A minibinder against a bacterial nucleic acid-binding protein

The starting design was a 66-residue minibinder that laid two helices against an arginine-rich helix and the adjoining loop of its target, a bacterial nucleic acid-binding protein.

Target sequence: MIIISDTSPLSSLALVGYLSILKDIYTNVIIPQAVANELANLTEEDIRIKATLSLEWIQVQQATNLELVACLRNEYNLDLGEAEAIALAWELKADELLIYERLGRREAVRLGLSITGILGVLLIAKNRGLVSKVKPIMESLISQANFRISHQLYEEVLQTANELD

Starting design: MKTIELTQRQAIILYLILAEVYDKYIEEDNDDDEIYAEVLEYLMVALIQTFGLDKSEEELKEEARQ

Predicted structure:
Amino acid sequence: MIIISDTSPLSSLALVGYLSILKDIYTNVIIPQAVANELANLTEEDIRIKATLSLEWIQVQQATNLELVACLRNEYNLDLGEAEAIALAWELKADELLIYERLGRREAVRLGLSITGILGVLLIAKNRGLVSKVKPIMESLISQANFRISHQLYEEVLQTANELD
Amino acid sequence: MKTIELTQRQAIILYLILAEVYDKYIEEDNDDDEIYAEVLEYLMVALIQTFGLDKSEEELKEEARQ
Repeated sequence: MIIISDTSPLSSLALVGYLSILKDIYTNVIIPQAVANELANLTEEDIRIKATLSLEWIQVQQATNLELVACLRNEYNLDLGEAEAIALAWELKADELLIYERLGRREAVRLGLSITGILGVLLIAKNRGLVSKVKPIMESLISQANFRISHQLYEEVLQTANELD
Repeated sequence: MKTIELTQRQAIILYLILAEVYDKYIEEDNDDDEIYAEVLEYLMVALIQTFGLDKSEEELKEEARQ
């Protein structure tokens, strides 16, 4: 099983103390060099993110389709981390790409890549018994990781998790 | 769980319609549209993977004219 991640799924879960659920769900996660660089820059701001680069189950692999990377950046205005994550997922035929930003998700879908965001990861974790409740994790993401979610999507996730009060 | 059967041509046409709607939702950046965007993403990926539609819009339109 080949799982690629962009920066935001890793940094957000690290900030709220739930990064390890990715190891429990996926065993190994691969990130492109640009994502590793972004995480390295963030470690100066928060110790919780610093640990991501020392985890043996987060592996760095360089995207080699530089033409696709350049296309995604220049024609579709993706940042380098997103462009490399999509290109790497495409060339490795990844089973899932962990990606959050709307523009990156759109281009990944157009390439036929299966994508998952943070909320999807939380629902998988709940279903497997890795977490007891999704609601407090979502609230931590909103307050500590600048996570934005519409009221309708928030309620939809809680209904799916059977956590509506 | 229910299934439907599609021909190659039906899958292409459905995908092109979904892609147009999806592009509109993404371009408008409306938070209320995110529920629909996730369903569109799932369906579009499923169609691409099942029918081999990871081609340009122009190539898909030409194939559907058959």

All structures and binding effects described here were computed, and none was tested by experiment.

From the binder's first helix, Tyr22 rested on target Arg106, Ile26 lay against Arg102 and Arg106, and Asp23 formed a salt bridge with Arg110. Binder Asp29 and Glu34 both paired with target Arg102. Along the second helix, binder Glu41 paired with target Arg105 and touched Val109 and Ile115, while binder Met44, Val45 and Ile48 together covered target Val109, Arg110, Gly112 and Leu113. Binder Gln49 hydrogen-bonded to the backbone of target Gly112. Each trial altered the best design so far, called the working design, and was compared with it.

In trial 1, Y15G+E41A lowered predicted affinity. Binder Tyr15 had only grazed target Arg110, whereas Glu41 had supplied both charge pairing and packing. The variant could not be placed reliably on the target. Alanine cannot form a salt bridge and glycine tends to destabilize helices, so either change could have been responsible.

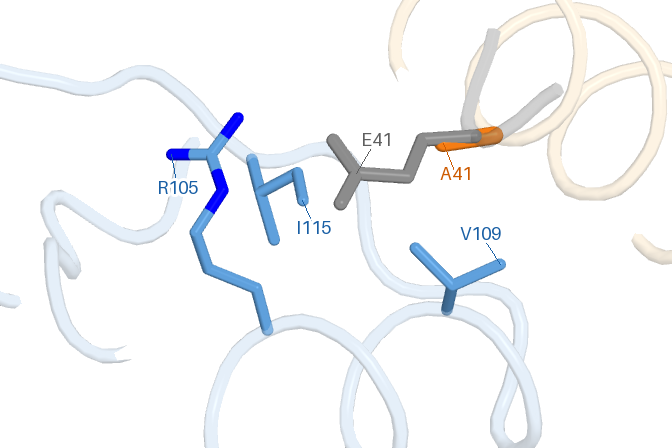
E41A beside target Arg105, Val109 and Ile115, with the old side chain in gray, the new one in orange and target residues in blue. Dashes in these pictures mark polar contacts in a single prediction; the text goes by what most predictions agree on, which may be fewer bonds.

Trial 2, E38K, underperformed the working design in silico. Binder Glu38 had no consistent partner, and the variant's placement was uncertain, so contacts did not explain the result. A lysine may have been unwelcome near so many target arginines.

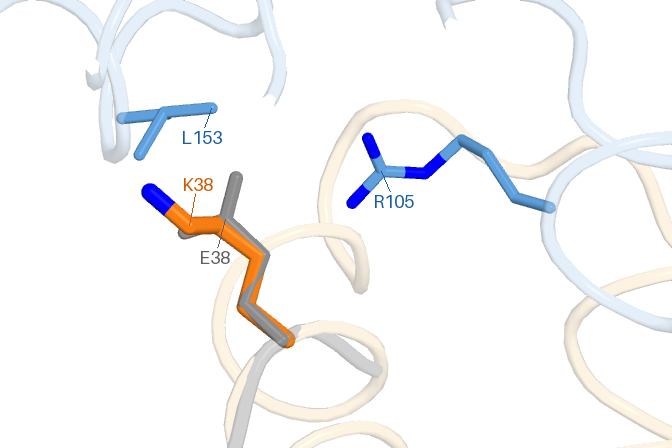
E38K with target Arg105 and Leu153.

With I48L+Q49L in trial 3, computed binding went down. Binder Ile48 had fitted against target Arg110 and Gly112, and Gln49 had bonded to the Gly112 backbone. No dependable arrangement emerged afterward. Leucine at 49 lacks the amide needed for that bond, although the altered branching at 48 may also have mattered.

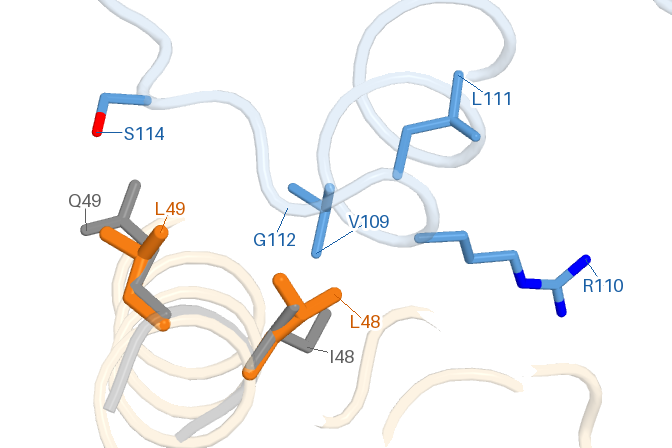
I48L+Q49L overlaid on the earlier pose, with target Val109, Arg110, Gly112 and Ser114.

Trial 4, D31E+V45N, scored below the working design. Binder Asp31 had only brushed target Arg102, but Val45 had nestled against Val109, Gly112 and Leu113. The variant had no well-defined position on the target. A polar amide probably suited this nonpolar patch poorly, though V45N was not tested alone.

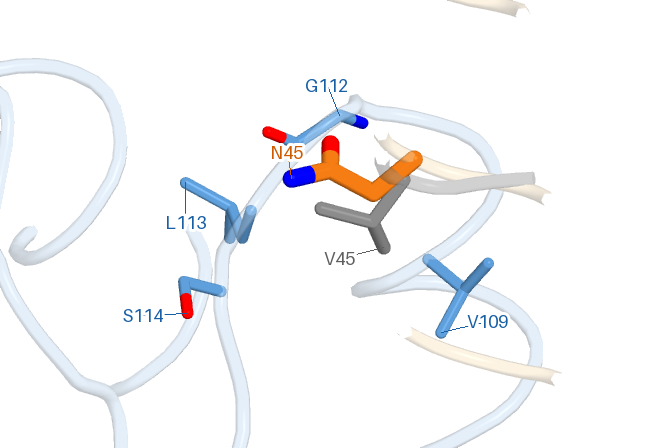
V45N among target Val109, Gly112, Leu113 and Ser114.

In trial 5, E27D+N30Y left predicted affinity about level. Binder Asp27 made a salt bridge to target Arg106 that Glu27 had lacked, while Tyr30, like Asn30, hardly reached target Arg102. An exposed ion pair may gain little over separate charges in water. The starting sequence remained the working design.

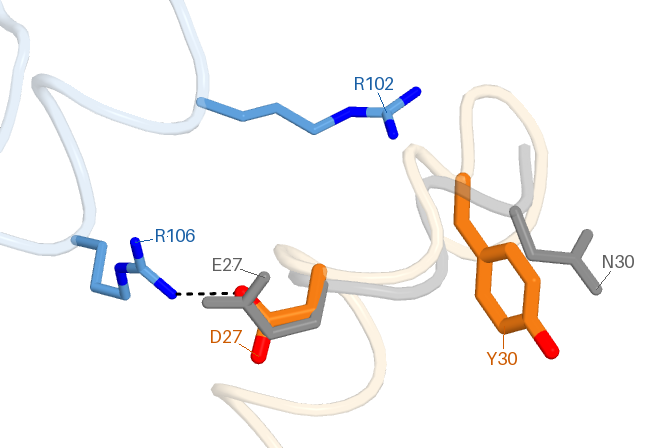
E27D+N30Y near target Arg102 and Arg106.

Trial 6 introduced E38Q+D54N, and computed binding went up. Neither position held a steady target contact before or after. Elsewhere, binder Asp32 gained a hydrogen bond to target Ser150, and binder Glu34 a salt bridge to target Arg105. Removing negative charges from an acidic binder may have let its second helix settle differently. Both changes were carried forward, their separate contributions unknown.

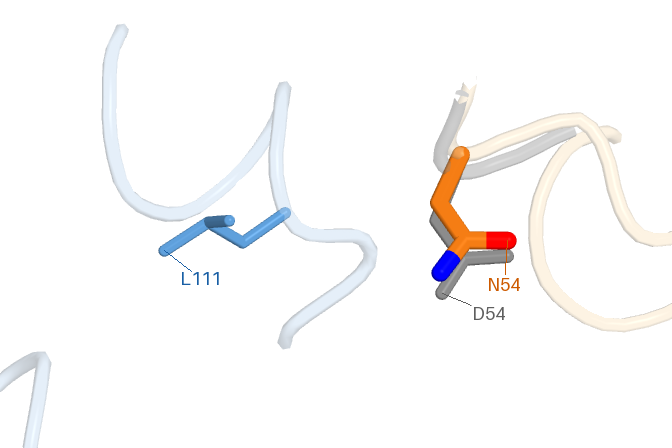
D54N with target Leu111.

The N30D+V45N variant of trial 7 underperformed the new working design in silico. The backbone of binder Asn30 had been hydrogen-bonded to target Arg102, and Val45 had still occupied its nonpolar patch. The variant could not be positioned with confidence. This repeated loss with Asn45 suggested a need for a nonpolar side chain there, without proving it.

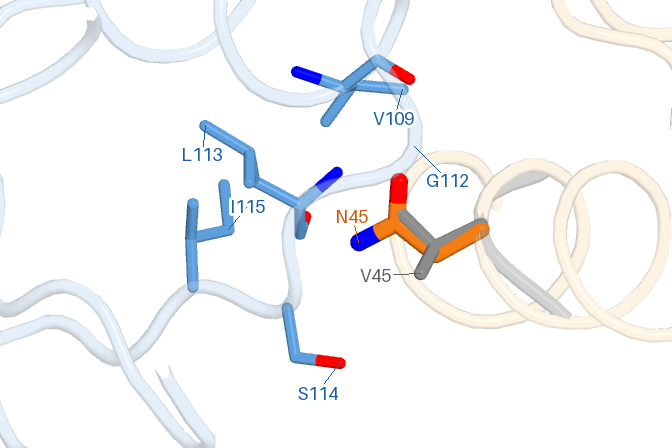
V45N superimposed on the earlier pose, with target Val109, Gly112, Leu113 and Ile115.

With Y15F+Q49N in trial 8, predicted affinity rose sharply. Binder Phe15 gave up the faint contact of Tyr15 with target Arg110. Binder Gln49 had been bonding to both the Gly112 backbone and Ser114 of the target, and the shorter Asn49 kept only the backbone bond. At the helix's other end, binder Asp31 gained packing and hydrogen bonds with target Ser150, while binder Asp29 lost its salt bridge to Arg102. The shorter amide may have allowed the whole helix to sit more favorably. Both changes entered the working design.

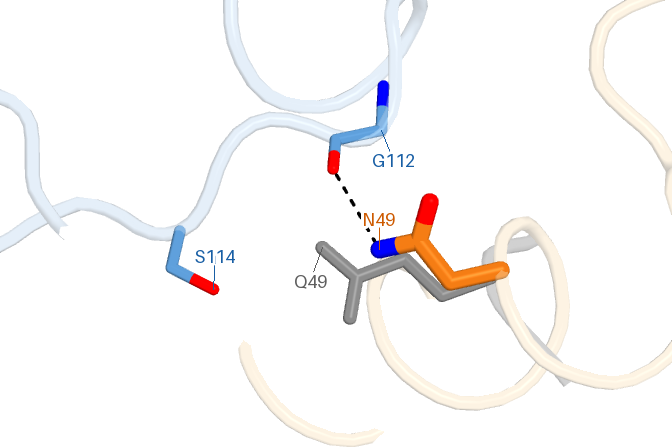
Q49N beside target Gly112 and Ser114.

Trial 9, N30D+N49R, scored far below the working design. Binder Arg49 still bonded to the target's Gly112 backbone, and Asp30 made a backbone hydrogen bond to target Arg102, which Asn30 had by then only skimmed. Binder Asp31 gained a salt bridge to target Arg148 but lost its hydrogen bonds to Ser150 and its packing on Leu153. Keeping the Gly112 bond was evidently insufficient, and arginine's length or charge may have interfered.

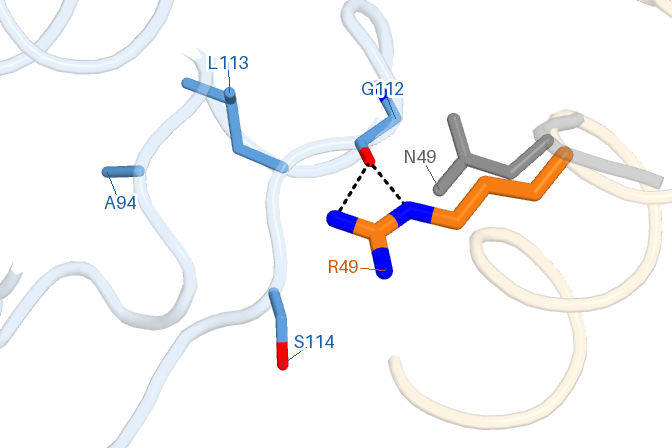
N49R with target Ala94, Gly112, Leu113 and Ser114.

In trial 10, Q38E+I48E sent computed binding steeply down. Binder Gln38 had lightly touched target Arg105, and Ile48 had covered Arg110 and Gly112. The model gave no trustworthy complex for the variant. Replacing a nonpolar contact with a carboxylate was a plausible cause, but the trial also restored a charge removed in trial 6.

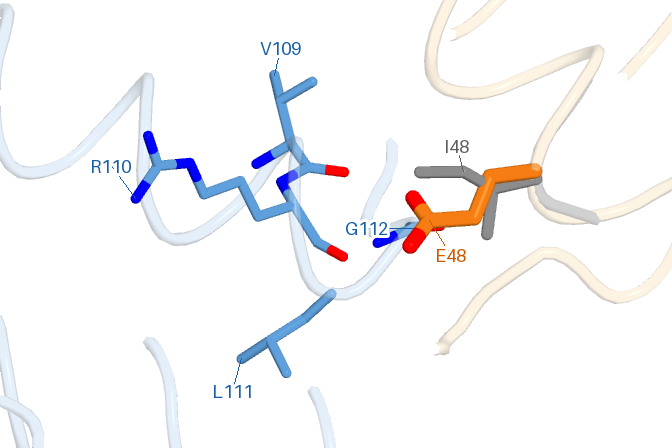
I48E overlaid on the earlier pose, with target Val109, Arg110, Leu111 and Gly112.

Trial 11 combined E28D+E34Q, and predicted affinity fell sharply. Binder Glu28 had bonded through its backbone to target Arg102, while Glu34 had paired with Arg105 and leaned on Leu153. The new contacts could not be assigned reliably. Neutral glutamine cannot preserve a salt bridge, and aspartate may have weakened the end of the first helix.

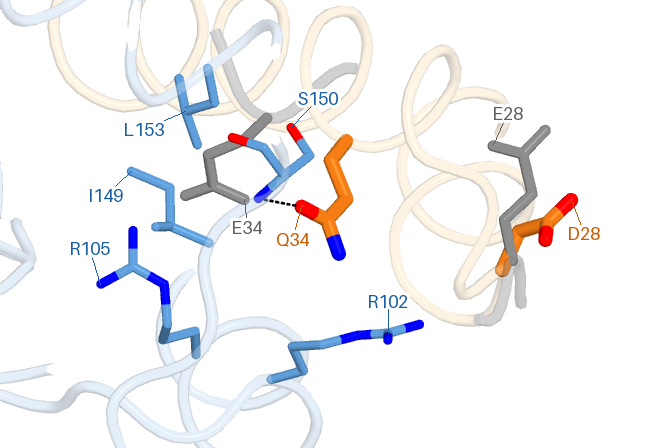
E28D+E34Q with target Arg102, Arg105, Ser150 and Leu153.

In trial 12, D31Q+E41D underperformed by a wide margin in silico. Binder Asp31 had engaged target Ser150 and Leu153, and Glu41 had reached target Arg105 while lying across Val109 and Ile115. No convincing binding mode remained. Aspartate at 41 kept the charge but may have lacked the reach, while glutamine at 31 may have fitted poorly against Ser150.

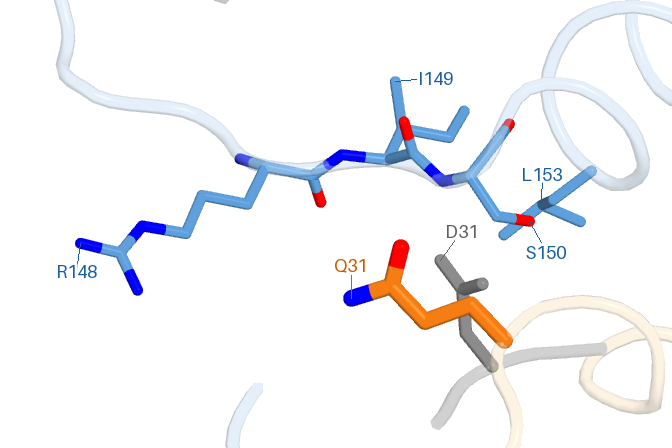
D31Q laid onto the earlier pose, with target Arg148, Ile149, Ser150 and Leu153.

Trial 13, D32Y+I35R, scored far below the working design. Binder Asp32 had rested on target Gln152 and bonded to it through its own backbone, and Ile35 had lain against target Leu153 and Glu156. The variant's placement was unresolved. Although arginine could in principle pair with Glu156, the larger side chains may have crowded this target helix.

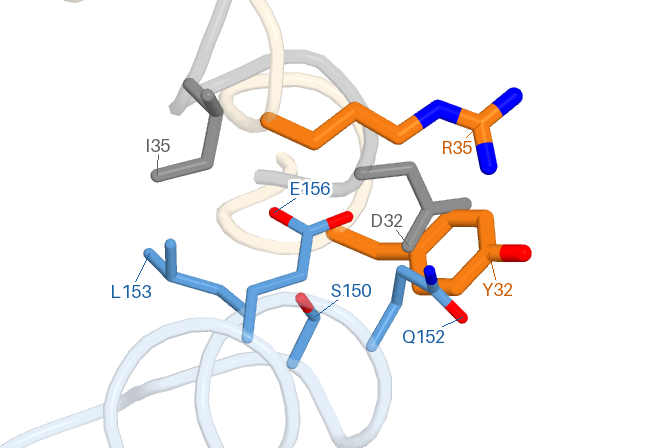
D32Y+I35R beside target Ser150, Gln152, Leu153 and Glu156.

With N49Q alone in trial 14, computed binding went down substantially. Binder Gln49 kept the bond to target Gly112 and regained the one to Ser114, and binder Asp29 again paired with target Arg102. However, binder Asp31 lost its hydrogen bonds to target Ser150 and its packing on Leu153. This reversal isolated position 49 and pointed to Asn49 as the main source of the gain in trial 8. One extra methylene apparently affected the seating of the entire helix.

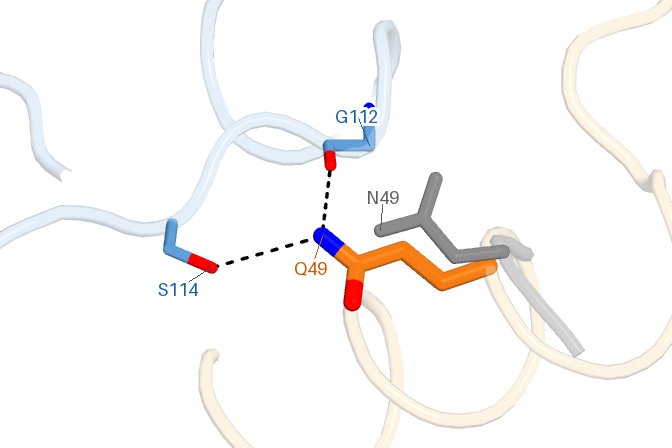
N49Q beside target Gly112 and Ser114.

Trial 15, E34D+N49R, brought a large fall in predicted affinity. Where binder Glu34 had engaged target Arg105 and Leu153, Asp34 sat near the like charge of target Glu156. Binder Arg49 retained the Gly112 bond, but binder Asp32 lost its hold on target Gln152. Repulsion at 34 and excess length at 49 could both have contributed.

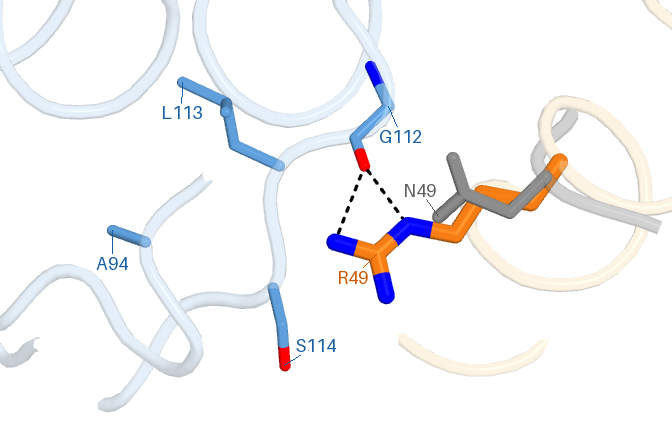
N49R near target Ala94, Gly112, Leu113 and Ser114.

The E34D+M44V variant of trial 16 greatly underperformed in silico. Binder Asp34 lost the salt bridge to target Arg105 and scarcely met Leu153, while Val44 touched target Val109 as methionine had. The binder shifted, bringing its Tyr22, Glu27 and Asp33 to target Val109, Arg106 and Arg105, respectively, but giving up contacts with Ser150 and Gln152. Together with trials 11 and 15, this suggested that position 34 needed both glutamate's charge and its length, though it was never changed alone.

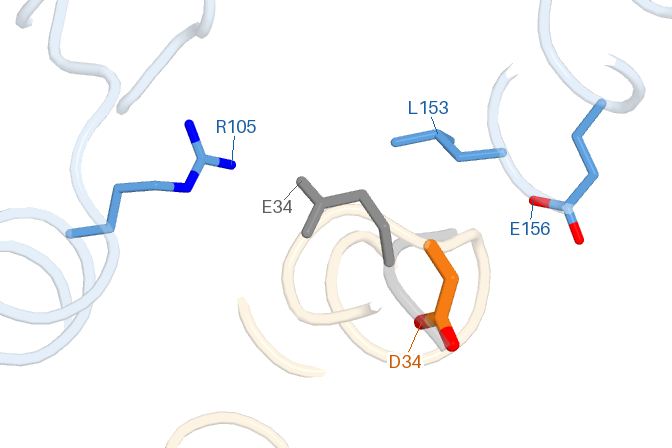
E34D with target Arg105, Leu153 and Glu156.

In trial 17, I26Y drove computed binding far down. Binder Ile26 had fitted against target Arg102 and Arg106, and with tyrosine the model found no reliable fit. Arginine side chains offer nonpolar stems for packing, but the space here was probably too tight for a large ring.

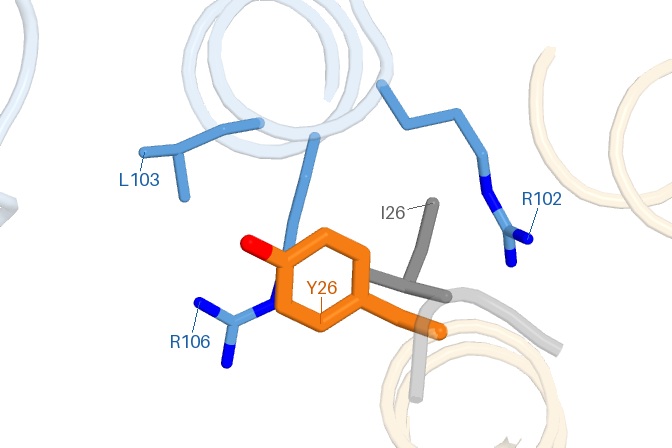
I26Y among target Arg102, Leu103 and Arg106.

Trial 18, A37I, outperformed the working design in silico. Binder Ala37 had just reached target Arg105, whereas Ile37 packed against Arg102, probably filling spare room. Binder Tyr22 gained a hydrogen bond to the target's Arg106 backbone, and binder Asp29 and Asp31 gained salt bridges to target Arg102 and Arg148, respectively. Asp31 lost its earlier packing and hydrogen bonds with target Ser150, although its backbone bonded to that residue, so those earlier contacts were apparently replaceable. The change was kept.

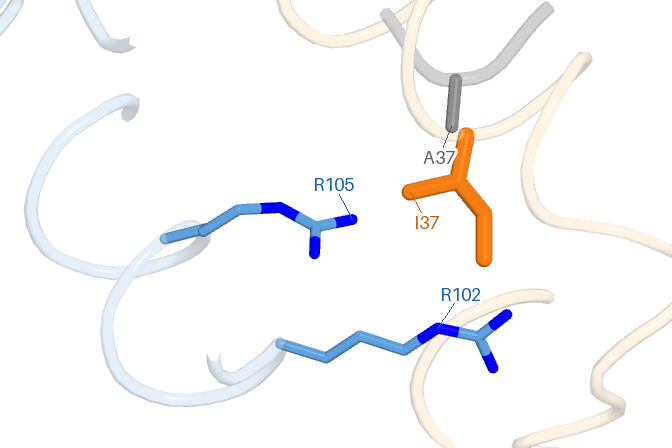
A37I beside target Arg102 and Arg105.

The best design overall carried Y15F+A37I+E38Q+Q49N+D54N. Its predicted affinity was far above that of the starting design, and its interface was modeled with confidence.

Final design: MKTIELTQRQAIILFLILAEVYDKYIEEDNDDDEIYIQVLEYLMVALINTFGLNKSEEELKEEARQ

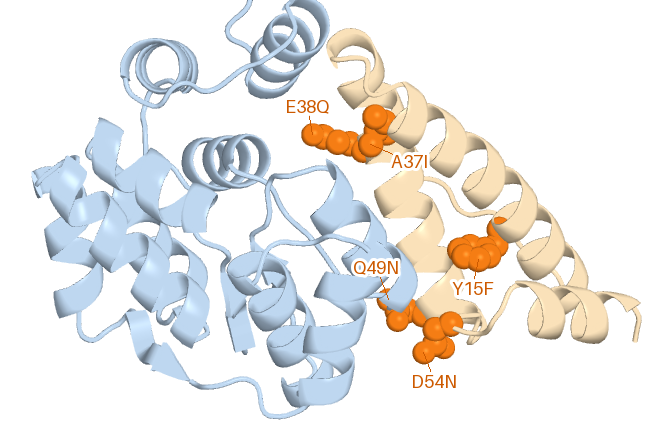
The final complex, with the target in pale blue, the binder in pale orange and the side chains that differ from the start as orange spheres.

For this target, the predictions favored acidic side chains placed to meet its arginines, supported by compact nonpolar packing. Binder Asp23 paired with target Arg110, Asp29 with Arg102, Asp31 with Arg148, Glu34 with Arg102 and Arg105, and Glu41 with Arg105. Binder Tyr22, Ile26 and Ile37 covered target Arg102 and Arg106, and binder Ile35 lay on the helix around target Leu153. Binder Met44, Val45 and Ile48 covered the patch from target Val109 to Leu113. Single changes gave the clearest support to isoleucine at 26 and 37 and to a short amide, asparagine, at 49, facing the target's Gly112 backbone.

The predictions disfavored tyrosine at binder position 26, lysine at 38 and longer side chains at 49. Less certainly, because the evidence came from paired changes, they favored neutral amides at 38 and 54 and disfavored shortening or neutralizing the glutamates at 34 and 41, or putting polar or charged groups at 35, 45 and 48. An added hydrogen bond or salt bridge did not by itself raise predicted affinity, which appeared to depend more on how the interface fitted as a whole.